# Substitutions in a minibinder against a DUF1653 protein

The target was the DUF1653 domain-containing protein from *Faecalibaculum rodentium*.

Target sequence: MSCIGFDTLHIGGQYRHFKGDVYTVIGAANDVDDMNSPLVVYMDASGILWARRLSDFMSEVDREKYPDADQDTRFKYIGERVEAV

Starting binder: GEPPSYATEAEWRRAVAILEAAAAKGHIPNKSYERRREGDYIVETVRFTLPDPDGEVSAEFVSWRPA

In silico complex, binder last:
């Protein structure tokens, strides 16, 4: 699929993980060892970078395990980060 | 498949700047930058590794712009 995934990925945007932590999406990347599996690179509040498959990043919360989650997606776009100085 | 690309040059520059800041803090053990001409395009690639519980993942940000 050459289109943007399930939802528009907001590069530079802030996303809330359903367990509460907030991350910044740094960019979309190729997995050098699997070019058909794009990655999302994101940063936690401590400045540590992580990678996750785009399809997984955009996936929904498992409601059987987390029936009370406040959002339907594992990561929810919450806007651009207002940088804390 | 088709590699992901950035919608704007500003998004690309910000992504690269954040990677460089992380590398300066030691959070990215290696990073390389490459710029080359591919036909009528300028292709910029930033390749890096991220730690992963199962090893390391090797990733790259790629930008294609008309020359």

Structures and outcomes alike were computed rather than measured, with each change in binding reflecting how a predictive model rated that variant's interface.

## 1. Position 52

The predicted effect of p.Asp52Ser was positive. In this binder loop, aspartate had made no steady contact, whereas serine grazed target Ala51. Neighbouring binder Pro51 gained a backbone hydrogen bond with Ala51, and binder Tyr6 shifted from target Ile11 and Gly27 to Ala28 and Pro38. A small, uncharged residue may have let the two backbones meet. This variant became the template, the design on which subsequent substitutions were made.

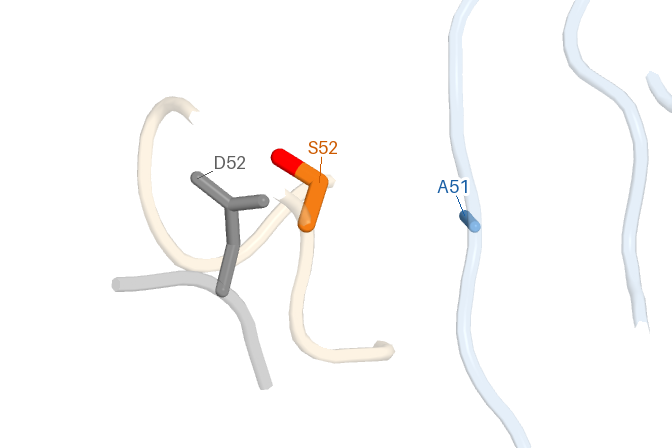
p.Asp52Ser near target Ala51, with the old binder overlaid on the new pose, the old side chain gray, the new one orange and target residues blue. Here and below, any dashes link polar atoms that lie close in one sampled model; some don't hold up in repeat predictions, and the text doesn't count them.

## 2. Position 19

With p.Leu19Gln, the modelled interaction got much weaker. Either side chain at this first-helix position only brushed target Leu49, but binder Ala22 lost its packing on Leu49, and binder Phe48 on target Val41. Leucine may have supported the surrounding hydrophobic surface in a way polar glutamine could not. The template kept leucine.

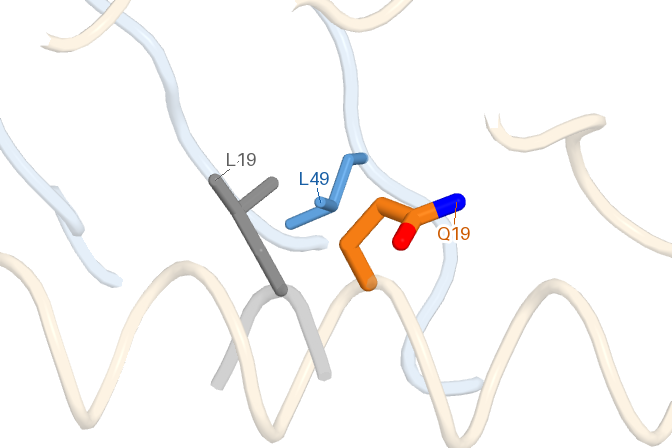
p.Leu19Gln beside target Leu49.

## 3. Positions 19 and 58

The pair p.Leu19Phe + p.Ser58Asp came out far behind in the prediction. Phenylalanine reached target Ile26, Val41 and Leu49, while binder Ala22 lost Leu49. In the binder's third strand, Asp58 retained serine's backbone hydrogen bond and packing with target Val32, but brought a negative charge near target Asp33. Crowding, repulsion or both could have contributed, and neither substitution was kept.

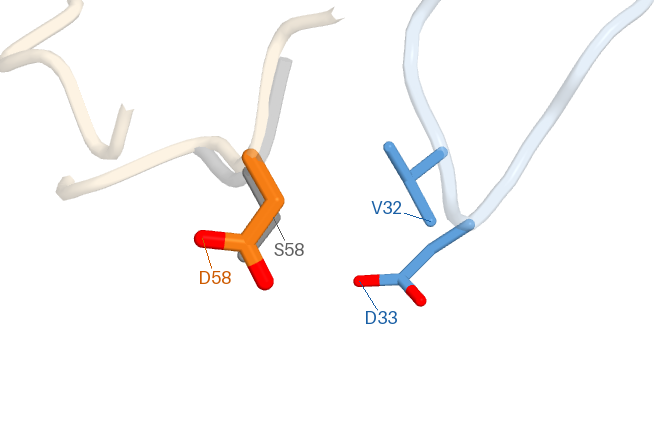
p.Ser58Asp with target Val32 and Asp33.

## 4. Positions 11 and 19

Combining p.Glu11Leu + p.Leu19Tyr was predicted to be severely damaging. In the first helix, Glu11 had packed against target Ile11, whereas leucine only skimmed target Ile26. Tyr19 added bulk without improving on the faint contact with target Leu49, and binder Phe48 lost target Val41. The two effects could not be separated, and both substitutions were dropped.

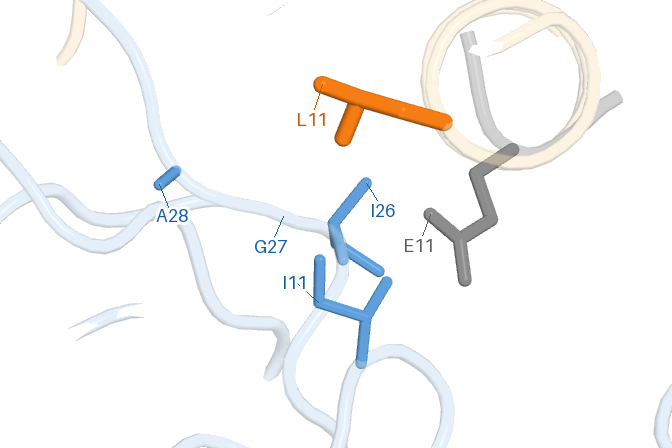
p.Glu11Leu with target Ile11, Ile26, Gly27 and Ala28.

## 5. Position 19

The p.Leu19Ala variant was inferior by the score, though less so than the glutamine variant. Alanine still grazed target Leu49, but binder Phe48 again left target Val41. Since alanine favors helices, lost hydrophobic volume seemed a likelier cause than a disrupted helix. Leucine stayed.

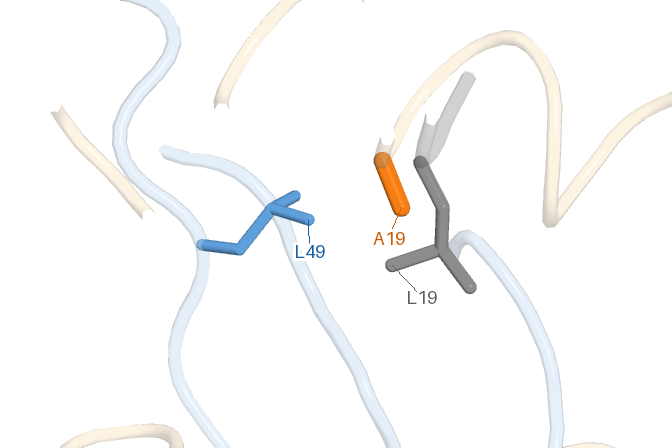
p.Leu19Ala beside target Leu49.

## 6. Positions 6 and 11

Together, p.Tyr6Met + p.Glu11Phe were predicted to be tolerated, with little change. Tyr6, in the binder's N-terminal loop, had packed on target Phe6, Ala28, Asn30 and Pro38 and hydrogen-bonded to Asn30; methionine held no steady contact. Binder Phe11 kept target Ile11 and added Gly27. Either the new ring compensated or tyrosine's contacts mattered little. The template was unchanged.

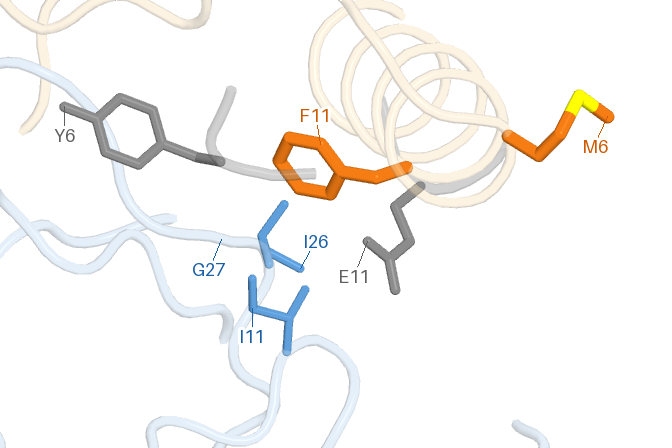
p.Tyr6Met + p.Glu11Phe near target Ile11, Ile26 and Gly27, with the old binder overlaid on the new pose.

## 7. Positions 50 and 60

The predicted effect of p.Leu50Arg + p.Glu60Asp was strongly negative, and the binder could no longer be placed reliably. Leu50, in its second strand, had rested on target Val41, Leu49, Trp50 and Ala51. Glu60, in its third, had made backbone and additional hydrogen bonding with target Asn30 and packed on Val32. A charge on the hydrophobic patch or a shorter reach toward Asn30 could each have been costly. The pair was discarded.

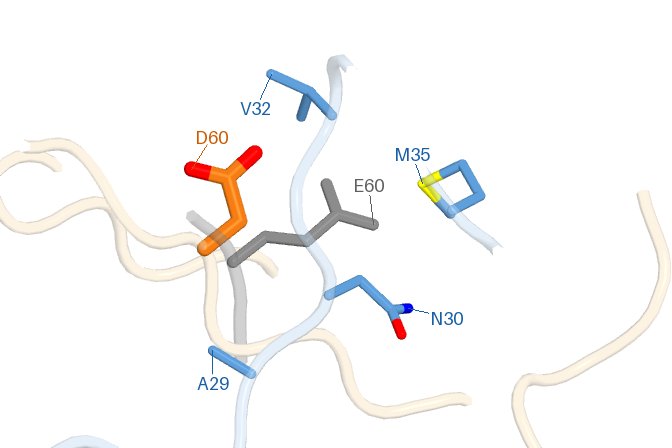
p.Glu60Asp with target Ala29, Asn30, Val32 and Met35.

## 8. Positions 28 and 61

The modelled interaction weakened with p.Ile28Phe + p.Phe61Leu. At binder loop position 28, phenylalanine packed on target Leu49 as isoleucine had. In the third strand, Phe61 had covered target Gly27, Ala28, Ala29 and Val41, but leucine reached only Ala29, and binder Glu60 lost a hydrogen bond to target Asn30. The reduced coverage was a plausible but unisolated cause. Neither substitution was retained.

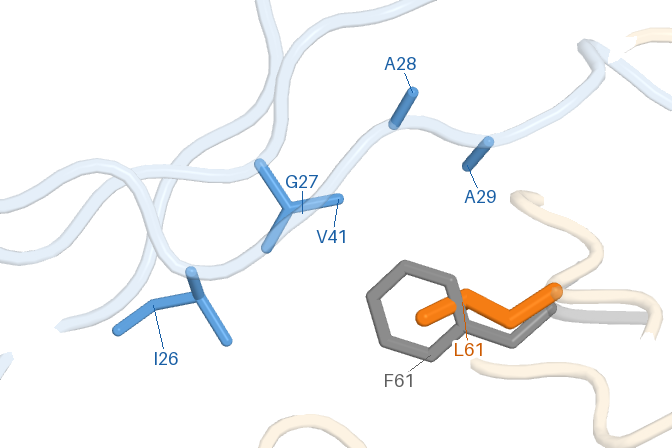
p.Phe61Leu with target Ile26, Gly27, Ala28, Ala29 and Val41.

## 9. Positions 6 and 59

The variant p.Tyr6Arg + p.Ala59Val came out behind in the prediction and was set aside. Arginine, like methionine, replaced none of the loop tyrosine's contacts. In the third strand, valine turned alanine's glancing contacts into packing on target Leu39, while binder Phe48 lost target Val41. Either the new charge or the added bulk might have been responsible.

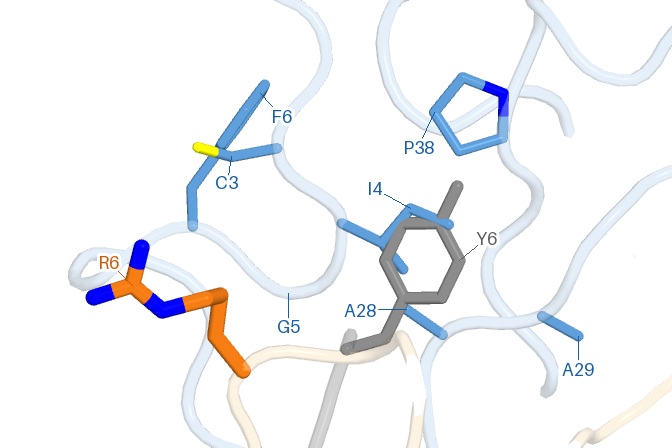
p.Tyr6Arg with target Cys3, Ile4, Gly5, Phe6, Ala28, Ala29 and Pro38.

## 10. Position 58

By the score, p.Ser58Glu was about level with the template, which stayed as it was. Glutamate preserved the backbone hydrogen bond and packing with target Val32. Its longer side chain may have kept the charge clear of target Asp33, unlike aspartate's. A new salt bridge between binder Asp54 and target Arg53 brought no net benefit.

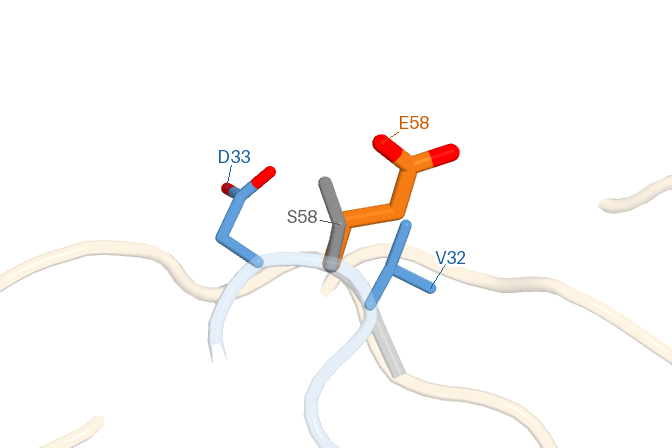
p.Ser58Glu with target Val32 and Asp33.

## 11. Position 50

The substitution p.Leu50His was predicted to be damaging. Histidine packed on target Leu49 and Trp50 and hydrogen-bonded to the Leu49 backbone, but gave up leucine's contacts with Val41 and Ala51. The polar bond apparently could not replace that hydrophobic coverage, in keeping with the arginine-containing variant. Leucine remained.

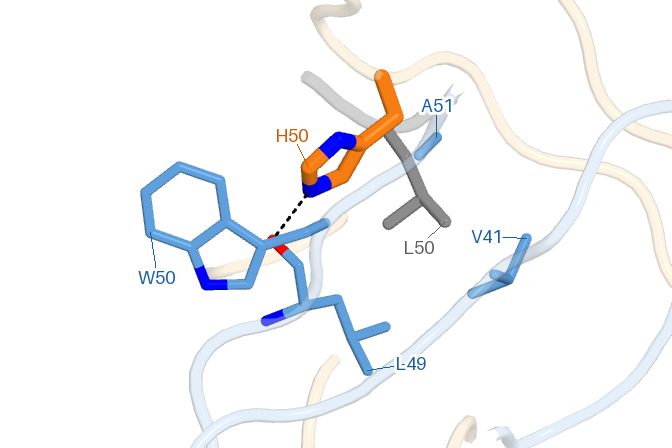
p.Leu50His with target Val41, Leu49, Trp50 and Ala51.

## 12. Position 48

With p.Phe48Asp, the modelled interaction became far weaker. The second-strand phenylalanine had packed on target Val41; aspartate found no steady partner, and binder Glu60 lost its packing on target Asn30 and Val32. The ring probably supported the binder's sheet as well as the interface, a role poorly suited to a short, charged residue. The substitution was rejected.

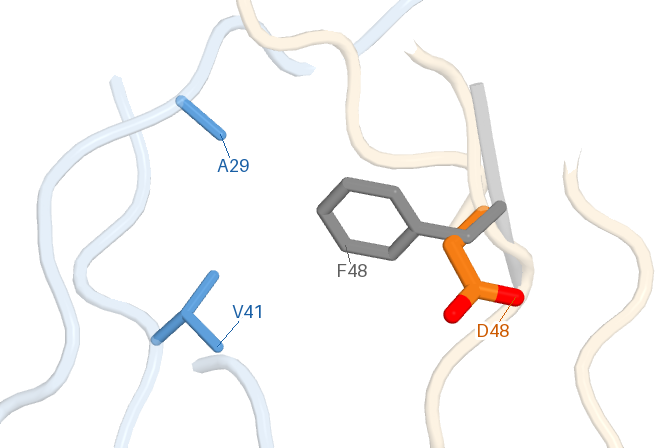
p.Phe48Asp with target Ala29 and Val41.

## 13. Position 19

On its own, p.Leu19Phe was inferior by the score and was not kept. The ring again engaged target Ile26, Val41 and Leu49, but binder Ala15 lost Ile26 and Ala22 lost Leu49, suggesting that its bulk displaced the helix. The decline was smaller than in step 3, implying that p.Ser58Asp had added a penalty there.

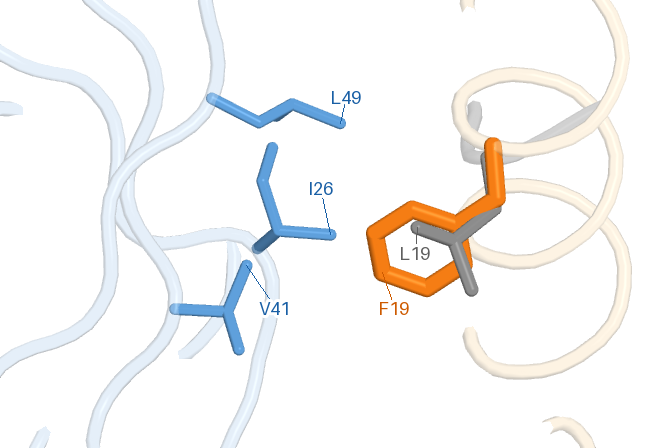
p.Leu19Phe with target Ile26, Val41 and Leu49.

## 14. Positions 6 and 29

The pair p.Tyr6Phe + p.Pro29Lys came out ahead in the prediction. Lacking the hydroxyl, binder Phe6 gave up the hydrogen bond to target Asn30 and packed on Ile11 and Gly27 instead. Binder loop position 29 made no steady contact as proline or lysine. Elsewhere, binder Phe61 gained target Ile26, and Ser52 settled against target Ala51. The ring may have suited its new nonpolar site, but an indirect effect of lysine could not be excluded. Both entered the template.

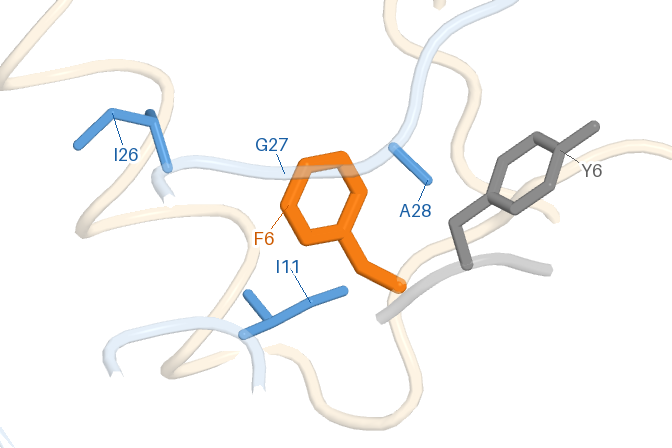
p.Tyr6Phe near target Ile11, Ile26, Gly27 and Ala28, with the old binder overlaid on the new pose.

## 15. Position 4

The substitution p.Pro4Ile was predicted to be advantageous. In the N-terminal loop, proline had packed on target Phe6. Isoleucine packed on target Ala28 and Pro38, where binder Tyr6 had once rested, and made a backbone hydrogen bond to target Asn30. Its branched side chain and backbone NH, which proline lacks, may both have helped. It was carried into the template.

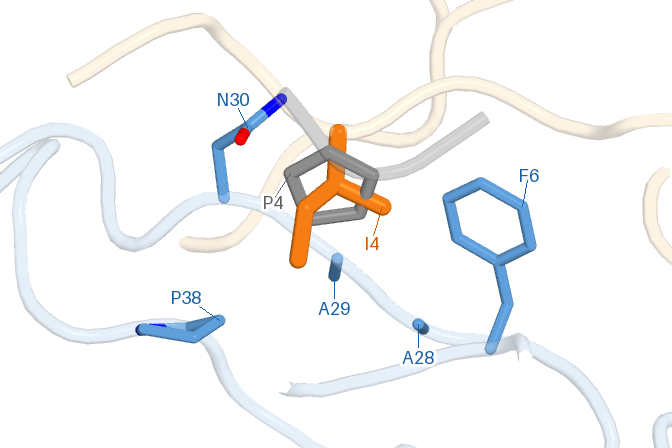
p.Pro4Ile with target Phe6, Ala28, Ala29, Asn30 and Pro38.

## 16. Position 28

For p.Ile28Glu, the predicted effect was negative. The loop isoleucine had packed against target Leu49, whereas glutamate made no lasting contact, and binder Ser52 lost target Ala51. A carboxylate was presumably a poor partner for this hydrophobic surface. Isoleucine was retained.

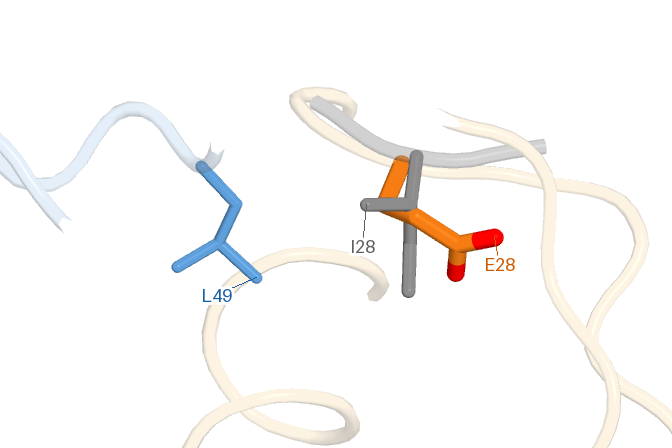
p.Ile28Glu beside target Leu49.

## 17. Position 27

The prediction left p.His27Arg roughly even with the template. In this binder loop, both residues packed on target Ile48 and hydrogen-bonded to the Gly47 backbone. Arginine also bonded to the Ser46 backbone, perhaps gaining little because water competes for such bonds. Histidine stayed.

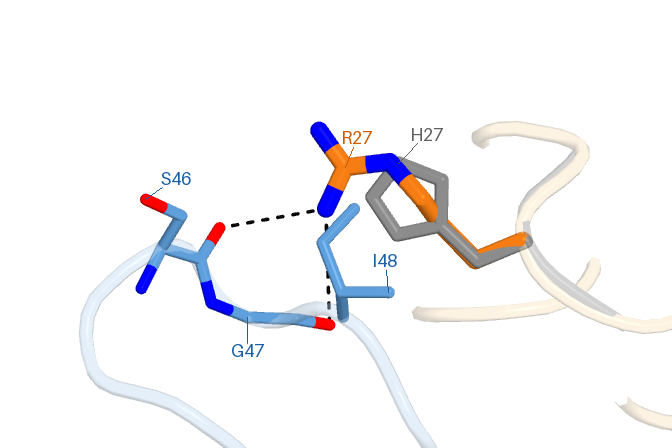
p.His27Arg with target Ser46, Gly47 and Ile48.

## 18. Position 61

The p.Phe61Met variant fell behind in the prediction. Methionine kept target Ile26, Gly27, Ala29 and Val41 but missed Ala28, and binder Ile4 lost its hydrogen bond to target Asn30. As the leucine-containing variant had hinted, a flat ring seemed to cover these small residues better than an aliphatic chain. The template kept phenylalanine.

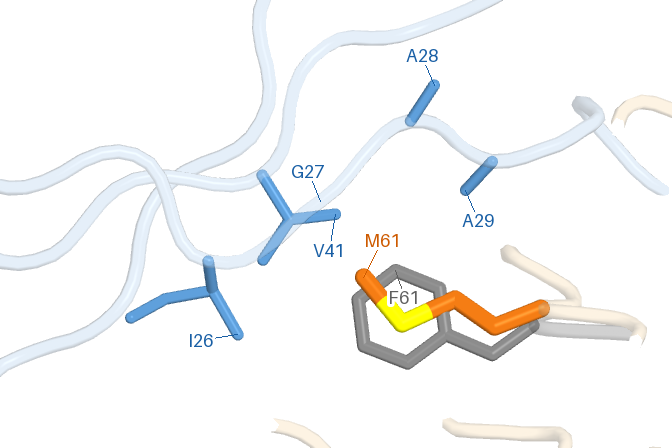
p.Phe61Met with target Ile26, Gly27, Ala28, Ala29 and Val41.

## 19. Position 1

With p.Gly1Leu, the modelled interaction got weaker. The binder's terminal glycine had made a backbone hydrogen bond to target Asn36; leucine packed on target Met1 instead. Glycine's flexibility may have allowed the more useful arrangement, so the template was unchanged.

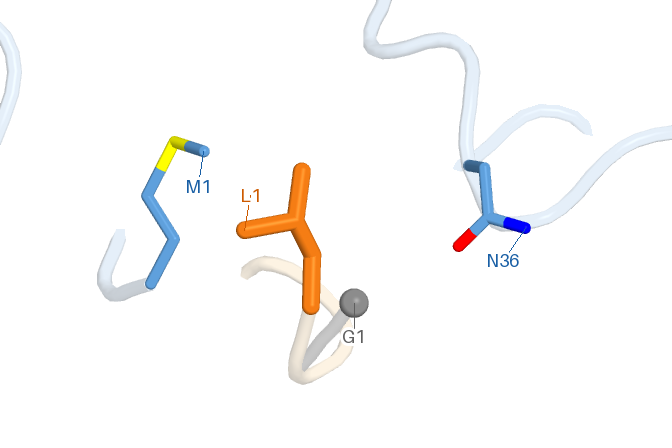
p.Gly1Leu with target Met1 and Asn36.

## What the predictions favored

The best design was the template from step 15, carrying p.Pro4Ile + p.Tyr6Phe + p.Pro29Lys + p.Asp52Ser. It was far superior to the starting binder by the score, with a confidently modelled interface.

Final binder: GEPISFATEAEWRRAVAILEAAAAKGHIKNKSYERRREGDYIVETVRFTLPSPDGEVSAEFVSWRPA

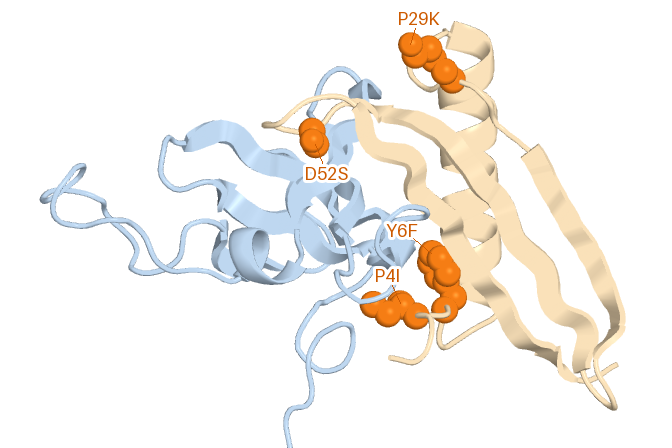
The final complex, with the target pale blue, the binder pale orange and side chains that differ from the start as orange spheres.

The predictions favored hydrophobic side chains over the target's nonpolar strand surface: binder Phe48 on Val41, Phe61 across Ile26 to Ala29, and Ile28 and Leu50 around Leu49. At binder position 19, leucine beat smaller, larger and polar replacements despite its minimal direct contact.

Around that core, they favored backbone hydrogen bonds: binder Ser58 and Glu60 with target Val32 and Asn30, and binder Pro51 with target Ala51, helped by a small, neutral Ser52. The N-terminal loop did best with glycine at position 1, isoleucine at 4 and phenylalanine at 6, the last tested only alongside Lys29. Positions 27 and 58 tolerated arginine and glutamate, respectively.

The changes to avoid, by these predictions, were polar or charged residues at binder positions 19, 28, 48 and 50, loss of the ring at 61, and probably aspartate at 58, close to target Asp33.